User: The target is an archaeal protein containing a C-glycoside deglycosidase beta subunit domain, and the binder is a nanobody. Where do they meet?

Target sequence: MVKVPSFLLKKLYVKGSLKNTEDGFSFQIKNVLADATINEPMKVFVDGKEIDPANITLTVDSETIAVADVSSAKPFPFKVKMQITISVKGEPLSPGPHKIKIITSTKEYGVVTFEVSDKI

Starting nanobody: EVQLVESGGGVVQPGGSLRLSCAASGFTLSKLFMYWYRQAAGIERELIASILPAGDTHYVDSVKGRFTISRDNSENTMYLQMNSLRAEDTGLYYCAAGELLKGNSMKLYWGQGTLVTVSS

A model of the two together, with the target as the first chain:
């Protein structure tokens, strides 16, 4: 038994997808690993600062949900090949590199954590 | 329970090509992380190529553009197409499979290896 290499976990992030939006910024993740059931609000950190879940939404196939609404009672199925947009309400990011850290809880695999760099 | 059997190794001249196969049994190949490693004499085993359940691939710089990893789920077999072979590609090539587990961990299964010799 070994730890999953960080470079494989980083494949969950769509490189180059970080961009500013009208009311904040967004990036994309794609499930390249395994079917999973997200059963708690994901945690998003940008440059070491945690983003309030109330300001985070997920968009897939034109459907948008609040990250804060995800729970064991209302889980989010995240299937292999599924790509979702994570939108954050807040101040736009400055030009240049930023670190994005995701912590998500899954029913099947427990807590999954990864960190990437992307730029504006 | 998972068994991996490599084949296709042999002796080839520089600039030549070989296609390695890895036949899997005991698991459905489409659910596994699949890898090729190589080991030259006197050095540690090196990950050179990977293919994820979603089909995304990764290569180390030394093989990019020359080697292609692929998977045929109907035959439960993974391949490594090796083109433009060089003397430094000589080594024992291992197929490996990874089963994702809780806690960011993976159980690895290994084949016995197939020898590739590139005569200079």
């Amino acid at each position: 038994m070994v730890k999953v290499p960080s470079f494989l976990l980083k494949k969950l992030y769509v490189k180059g997808s970080l961009k500013n939006t009208e009311d904040g910024f967004s990036f994309q993740i794609k499930n390249v690993l395994a079917d999973a059931t997200i059963n708690e609000p994901m945690k998003v950190f940008v440059d070491g600062k945690e983003i309030d879940p109330a300001n985070i939404t997920l968009t897939v196939d034109s459907e948008t949900i609040a990250v804060a609404d995800v729970s064991s009672a209302k889980p989010f199925p995240f299937k292999v090949k599924m790509q979702i947009t994570i939108s954050v309400k807040g101040e736009p990011l400055s030009p240049g590199p930023h670190k994005i850290k995701i912590i998500t809880s899954t029913k099947e695999y427990g807590v999954v954590t990864f960190e990437v760099s992307d730029k504006i | 329970e998972v068994q991996l059997v490599e084949s296709g190794g042999g002796v080839v001249q520089p600039g030549g090509s070989l296609r390695l196969s890895c036949a899997a049994s005991g698991f459905t190949l489409s659910k596994l992380f699949m890898y090729w490693y190589r080991q030259a004499a006197g050095i540690e085993r090196e990950l050179i190529a990977s293919i994820l359940p979603a089909g995304d691939t990764h290569y180390v710089d030394s093989v990019k553009g020359r080697f292609t990893i692929s998977r045929d789920n109907s035959e439960n077999t993974m391949y490594l197409q090796m083109n433009s072979l060089r003397a430094e590609d000589t080594g024992l090539y291992y197929c490996a499979a990874g089963e994702l587990l809780k806690g960011n961990s993976m159980k690895l299964y290994w084949g016995q290896g197939t020898l590739v010799t590139v005569s200079s």

Model: The site spans the target's N-terminal residues M1 to P5, a short helix carrying F7, L8 and K11, and the loops around L33 and Y109. Numbering is sequential along each chain, with no antibody scheme. All structures and binding outcomes here are computed, and none comes from an assay.

User: With the start as the working design, what does L52H do?

Model: Predicted binding is weaker. In CDR2, L52 lies against the target's L8, K11 and V32, a largely nonpolar patch that may suit polar histidine poorly. The variant cannot be placed reliably, so its contacts are unknown. Leucine stays.

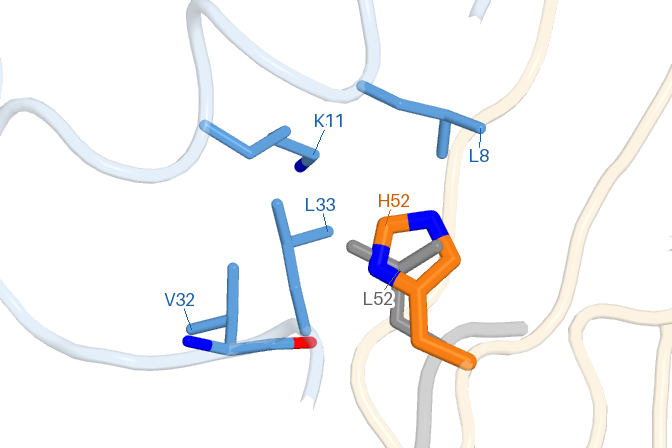
L52H is shown with the old side chain in gray, the new one in orange, and target L8, K11, V32 and L33 in blue. In every panel, a dashed line is a polar contact in that particular model; some don't hold up in repeat predictions, and the text doesn't count them.

User: What about S105E, in CDR3?

Model: It ranks about the same and is not kept. Serine touches the target's M1, while glutamate only grazes M1 through V4, apparently finding no partner for its charge.

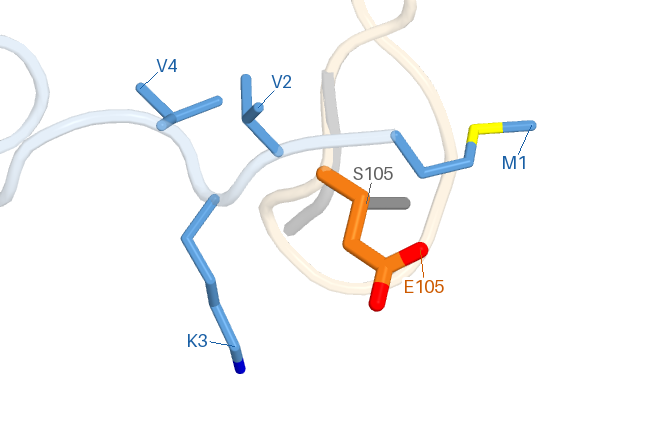
S105E is shown beside target M1, V2, K3 and V4.

User: How does D56L fare?

Model: Computed binding goes down, so aspartate stays. This CDR2 residue rests against the target's V32, which might seem to invite leucine. The variant's placement is uncertain, however, and that contact does not explain the loss.

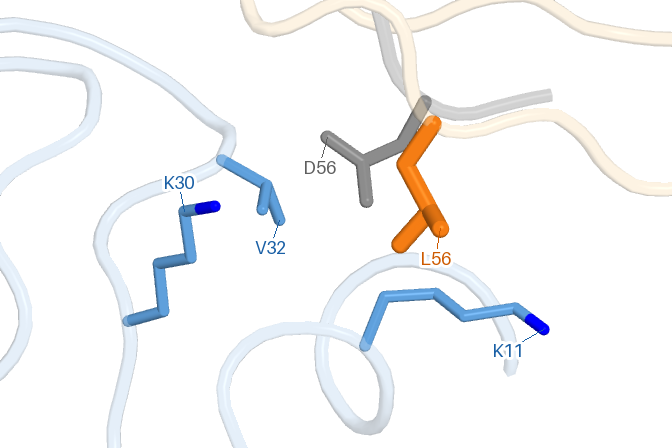
D56L is shown with target K11, K30 and V32.

User: And an aromatic ring, with S105F?

Model: Predicted binding is essentially unchanged. Phenylalanine extends serine's contact with the target's M1 to V2 and K3, but covering more surface brings no evident benefit. The working design is still the start.

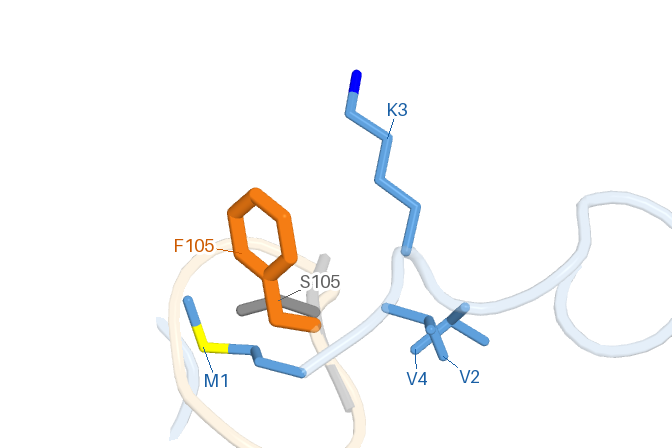
S105F appears alongside target M1 through V4.

User: What happens with N104S?

Model: The design ranks level with the start, and asparagine stays. Both residues form a backbone-to-backbone hydrogen bond from CDR3 to the target's V4, which may be why the swap matters little. The binder's neighboring S105 loses its contact with target M1.

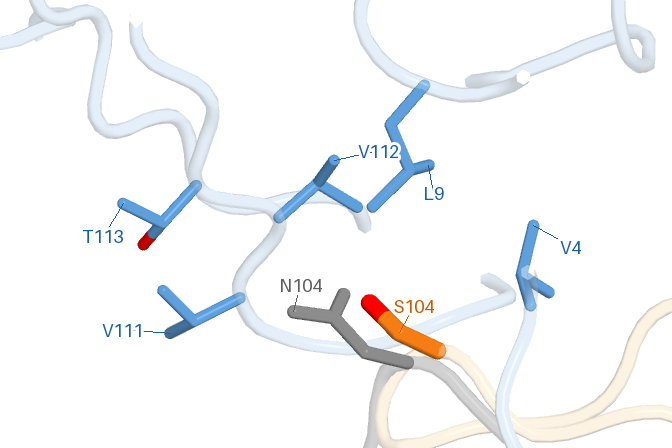
N104S is shown with target V4, L9 and V111 through T113.

User: Does K102R make a difference?

Model: Predicted binding is stronger. Lysine in CDR3 leans on the target's E108 and Y109. Arginine keeps those contacts and adds hydrogen bonds to the backbone of target K107 and E108. Its broad guanidinium group probably reaches this loop's carbonyls better than lysine's amine does. K102R enters the working design.

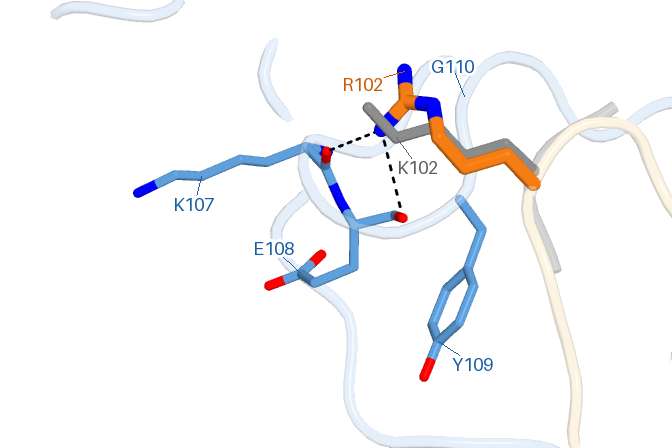
K102R is shown beside target K107, E108, Y109 and G110.

User: What does M106Q do on that background?

Model: Computed binding goes up sharply. Like methionine, glutamine at this CDR3 position pairs its backbone with the target's V2 and touches V4, but it also rests against V2. Elsewhere, the binder's F33 shifts from target L8 to V4, while binder S50 reaches target L8 and binder L52 reaches target L33. A polar tip may suit this spot and let the interface settle differently. The working design becomes K102R/M106Q.

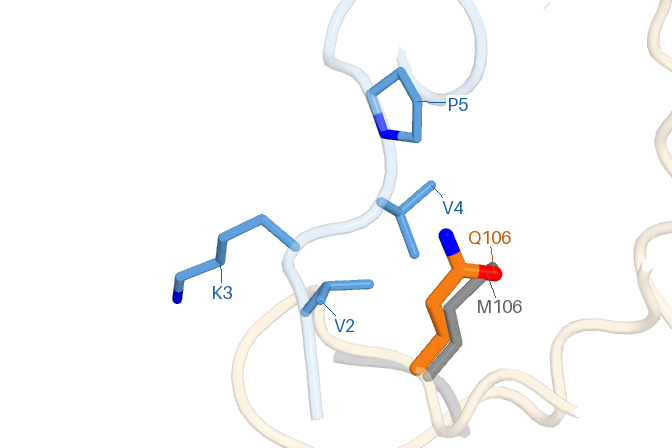
M106Q appears with target V2, K3, V4 and P5.

User: How about L52Y?

Model: It ranks far lower and is dropped. Tyrosine retains leucine's contacts with target L8, K11, V32 and L33, adding a hydrogen bond to the L8 backbone. The binder's F33 and H58 gain contact with target L8, but H58 loses target K11. The ring may disturb its neighbors at a cost the new bond cannot repay.

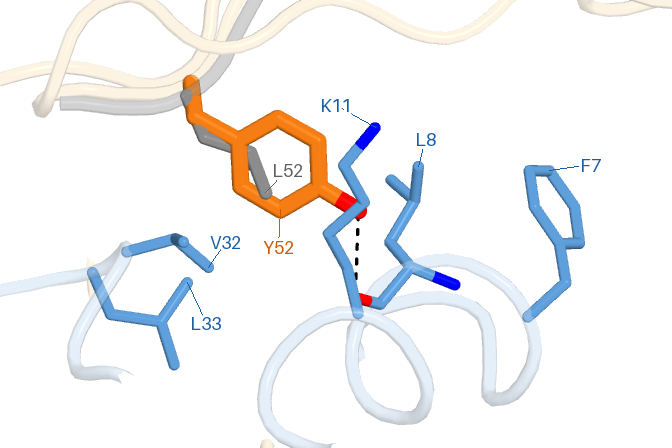
L52Y is shown among target F7, L8, K11, V32 and L33.

User: And Y35W, in CDR1?

Model: Predicted binding is much weaker, so tyrosine stays. Either ring touches the target's L8. With tryptophan, the binder's F33 moves from target V4 back to L8, and binder S50 and L52 lose target L8 and L33, respectively. Binder R102 gains a hydrogen bond to the target's E108 backbone, but the larger ring plausibly spoils the fit around the helix.

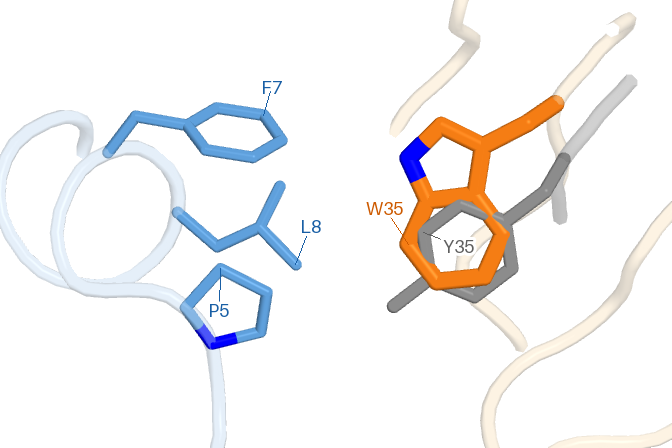
Y35W is shown next to target P5, F7 and L8.

User: What does L52F give?

Model: The mutation is computed to be unfavorable, and leucine stays. Phenylalanine meets the same target residues, L8, K11, V32 and L33, while binder H58 gains target L8. Since histidine and tyrosine also rank lower, this patch seems to fit leucine's branched shape better than a flat ring.

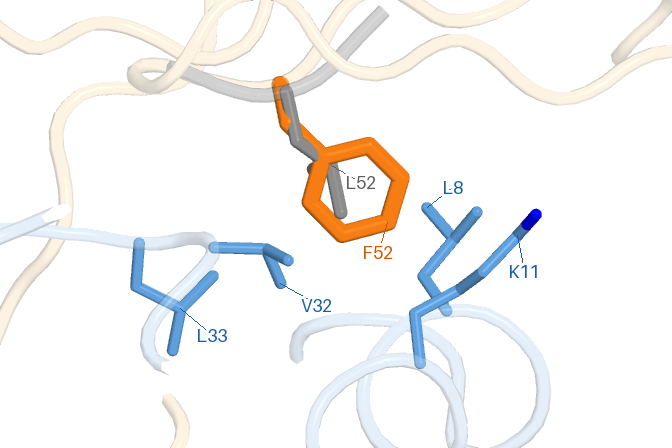
L52F appears with target L8, K11, V32 and L33.

User: What about F33L?

Model: This design ranks higher. At the binder's position 33, in CDR1, leucine touches the target's V4 and L33 just as phenylalanine does. The contacts alone do not explain the gain, though a smaller side chain may sit more comfortably between those aliphatic partners. The working design is now F33L/K102R/M106Q.

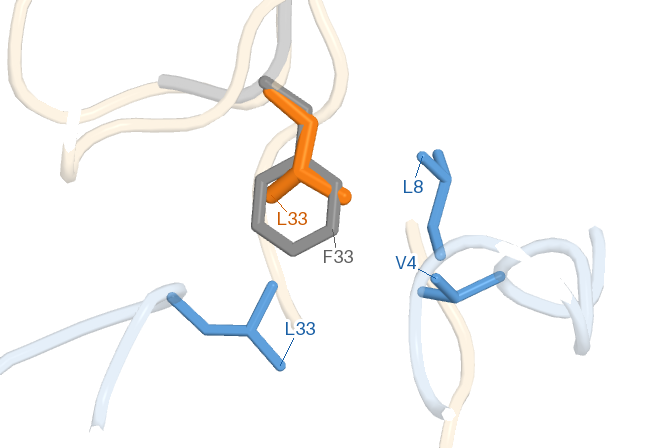
The binder's F33L is shown with the target's V4, L8 and L33.

User: How does S105I compare?

Model: Computed binding falls steeply, so serine stays. In the working design it touches the target's K3, whereas the variant has no dependable bound arrangement. Glutamate and phenylalanine are tolerated here, albeit in the starting design, so isoleucine's branching next to the backbone may be what troubles the loop.

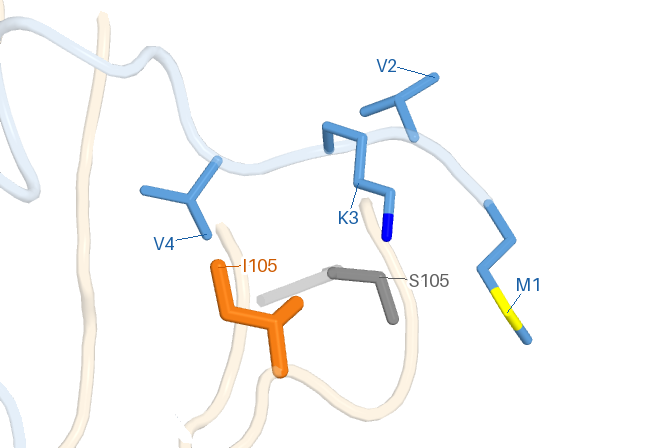
S105I is overlaid on the earlier design's pose, beside target M1 through V4.

User: And Q106F?

Model: It is computed to be strongly unfavorable. Phenylalanine keeps glutamine's backbone bond to target V2 and contacts with V2 and V4, adding K3 and P5. Binder L100 also gains target L33, and binder G103 a backbone bond to target Y109. However, the binder's L33, L47 and S50 lose target V4, F7 and L8, respectively. The ring may improve CDR3's reach at the expense of the remaining interface. Glutamine stays.

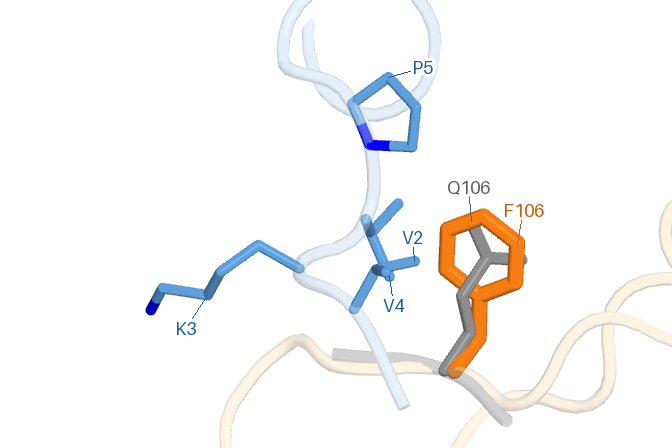
Q106F is shown alongside target V2 through P5.

User: What does L100M do?

Model: Predicted binding holds about steady. Leucine and methionine both lie against the target's Y109, suggesting that either nonpolar side chain serves at this CDR3 position. The working design keeps leucine.

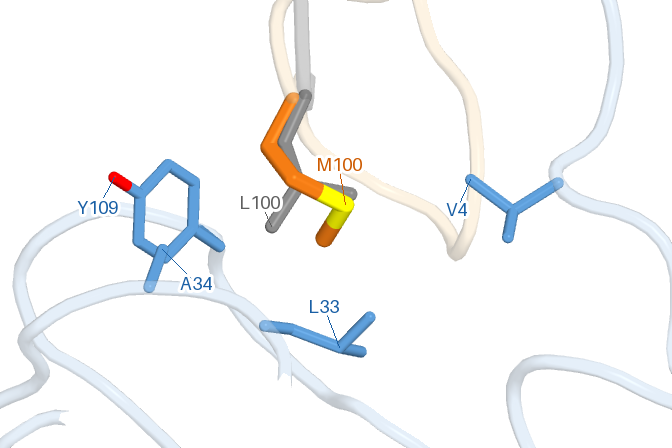
L100M appears with target V4, L33, A34 and Y109.

User: What about a negative charge, with H58E?

Model: The ranking hardly moves, and histidine stays. Glutamate preserves this CDR2 position's contacts with target F7 and K11, adds L8, and forms a salt bridge with K11. Meanwhile the binder's T57 loses its backbone hydrogen bond to that lysine, so one polar interaction may simply replace another.

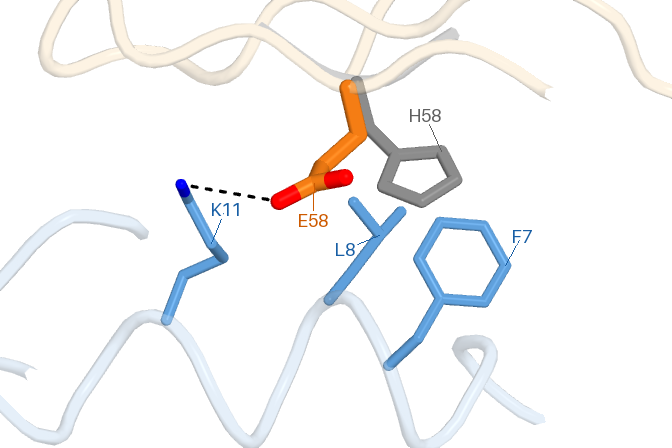
H58E is shown beside target F7, L8 and K11.

User: How does P53L fare?

Model: It ranks lower and is not kept. Proline in CDR2 touches the target's L33. Leucine also reaches target A34 and V80 and makes a backbone bond with V32, but the binder's L33 loses the target's L33. That loss, or the loss of proline's rigidity, may outweigh the additions.

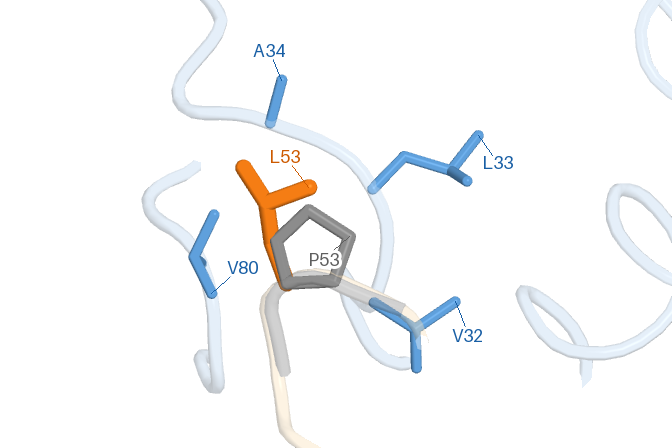
P53L is shown with target V32, L33, A34 and V80.

User: And Y35F?

Model: Predicted binding is far weaker, so tyrosine stays. Phenylalanine still meets the target's L8 and adds P5, while binder R102 loses its hydrogen bond to the target's K107 backbone. With tryptophan also unfavorable, both tyrosine's size and its hydroxyl seem to matter, although the contacts reveal no target partner for the hydroxyl.

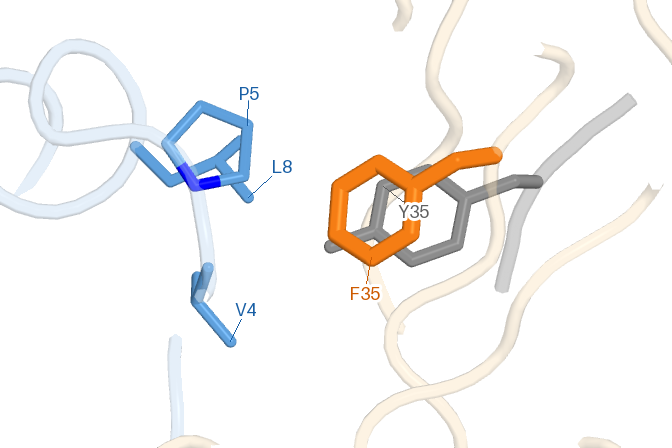
Y35F appears next to target V4, P5 and L8.

User: Which design ranks highest overall?

Model: F33L/K102R/M106Q does, with much stronger predicted binding than the start and a confidently modelled interface.

Its sequence: EVQLVESGGGVVQPGGSLRLSCAASGFTLSKLLMYWYRQAAGIERELIASILPAGDTHYVDSVKGRFTISRDNSENTMYLQMNSLRAEDTGLYYCAAGELLRGNSQKLYWGQGTLVTVSS

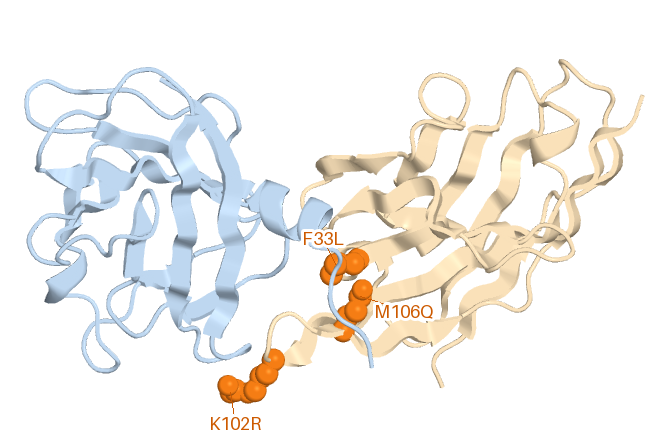
The whole complex shows the target in pale blue and the binder in pale orange, with side chains that differ from the start as orange spheres.

User: What does this target want from a binder?

Model: The predictions favor a CDR3 whose backbone hydrogen-bonds to the target's V2 through V4, using binder positions 103, 104 and 106. Glutamine is preferred at 106 over methionine or phenylalanine. Arginine at 102 reaches the target's backbone around K107, while leucine or methionine at 100 covers target Y109.

Against the nonpolar surface around target V4, L8, V32 and L33, they favor binder leucines at 33 and 52, tyrosine at 35 and proline at 53. They also favor keeping binder D56, which forms a salt bridge with target K30 in the final model.

Binder positions 58, 104 and 105 tolerate some changes without gain. The predictions argue against rings at 52 and 106, other aromatics at 35, leucine at 53 or 56, and isoleucine at 105. Extra contacts from a bigger side chain are a poor guide here, especially when other binder residues lose theirs.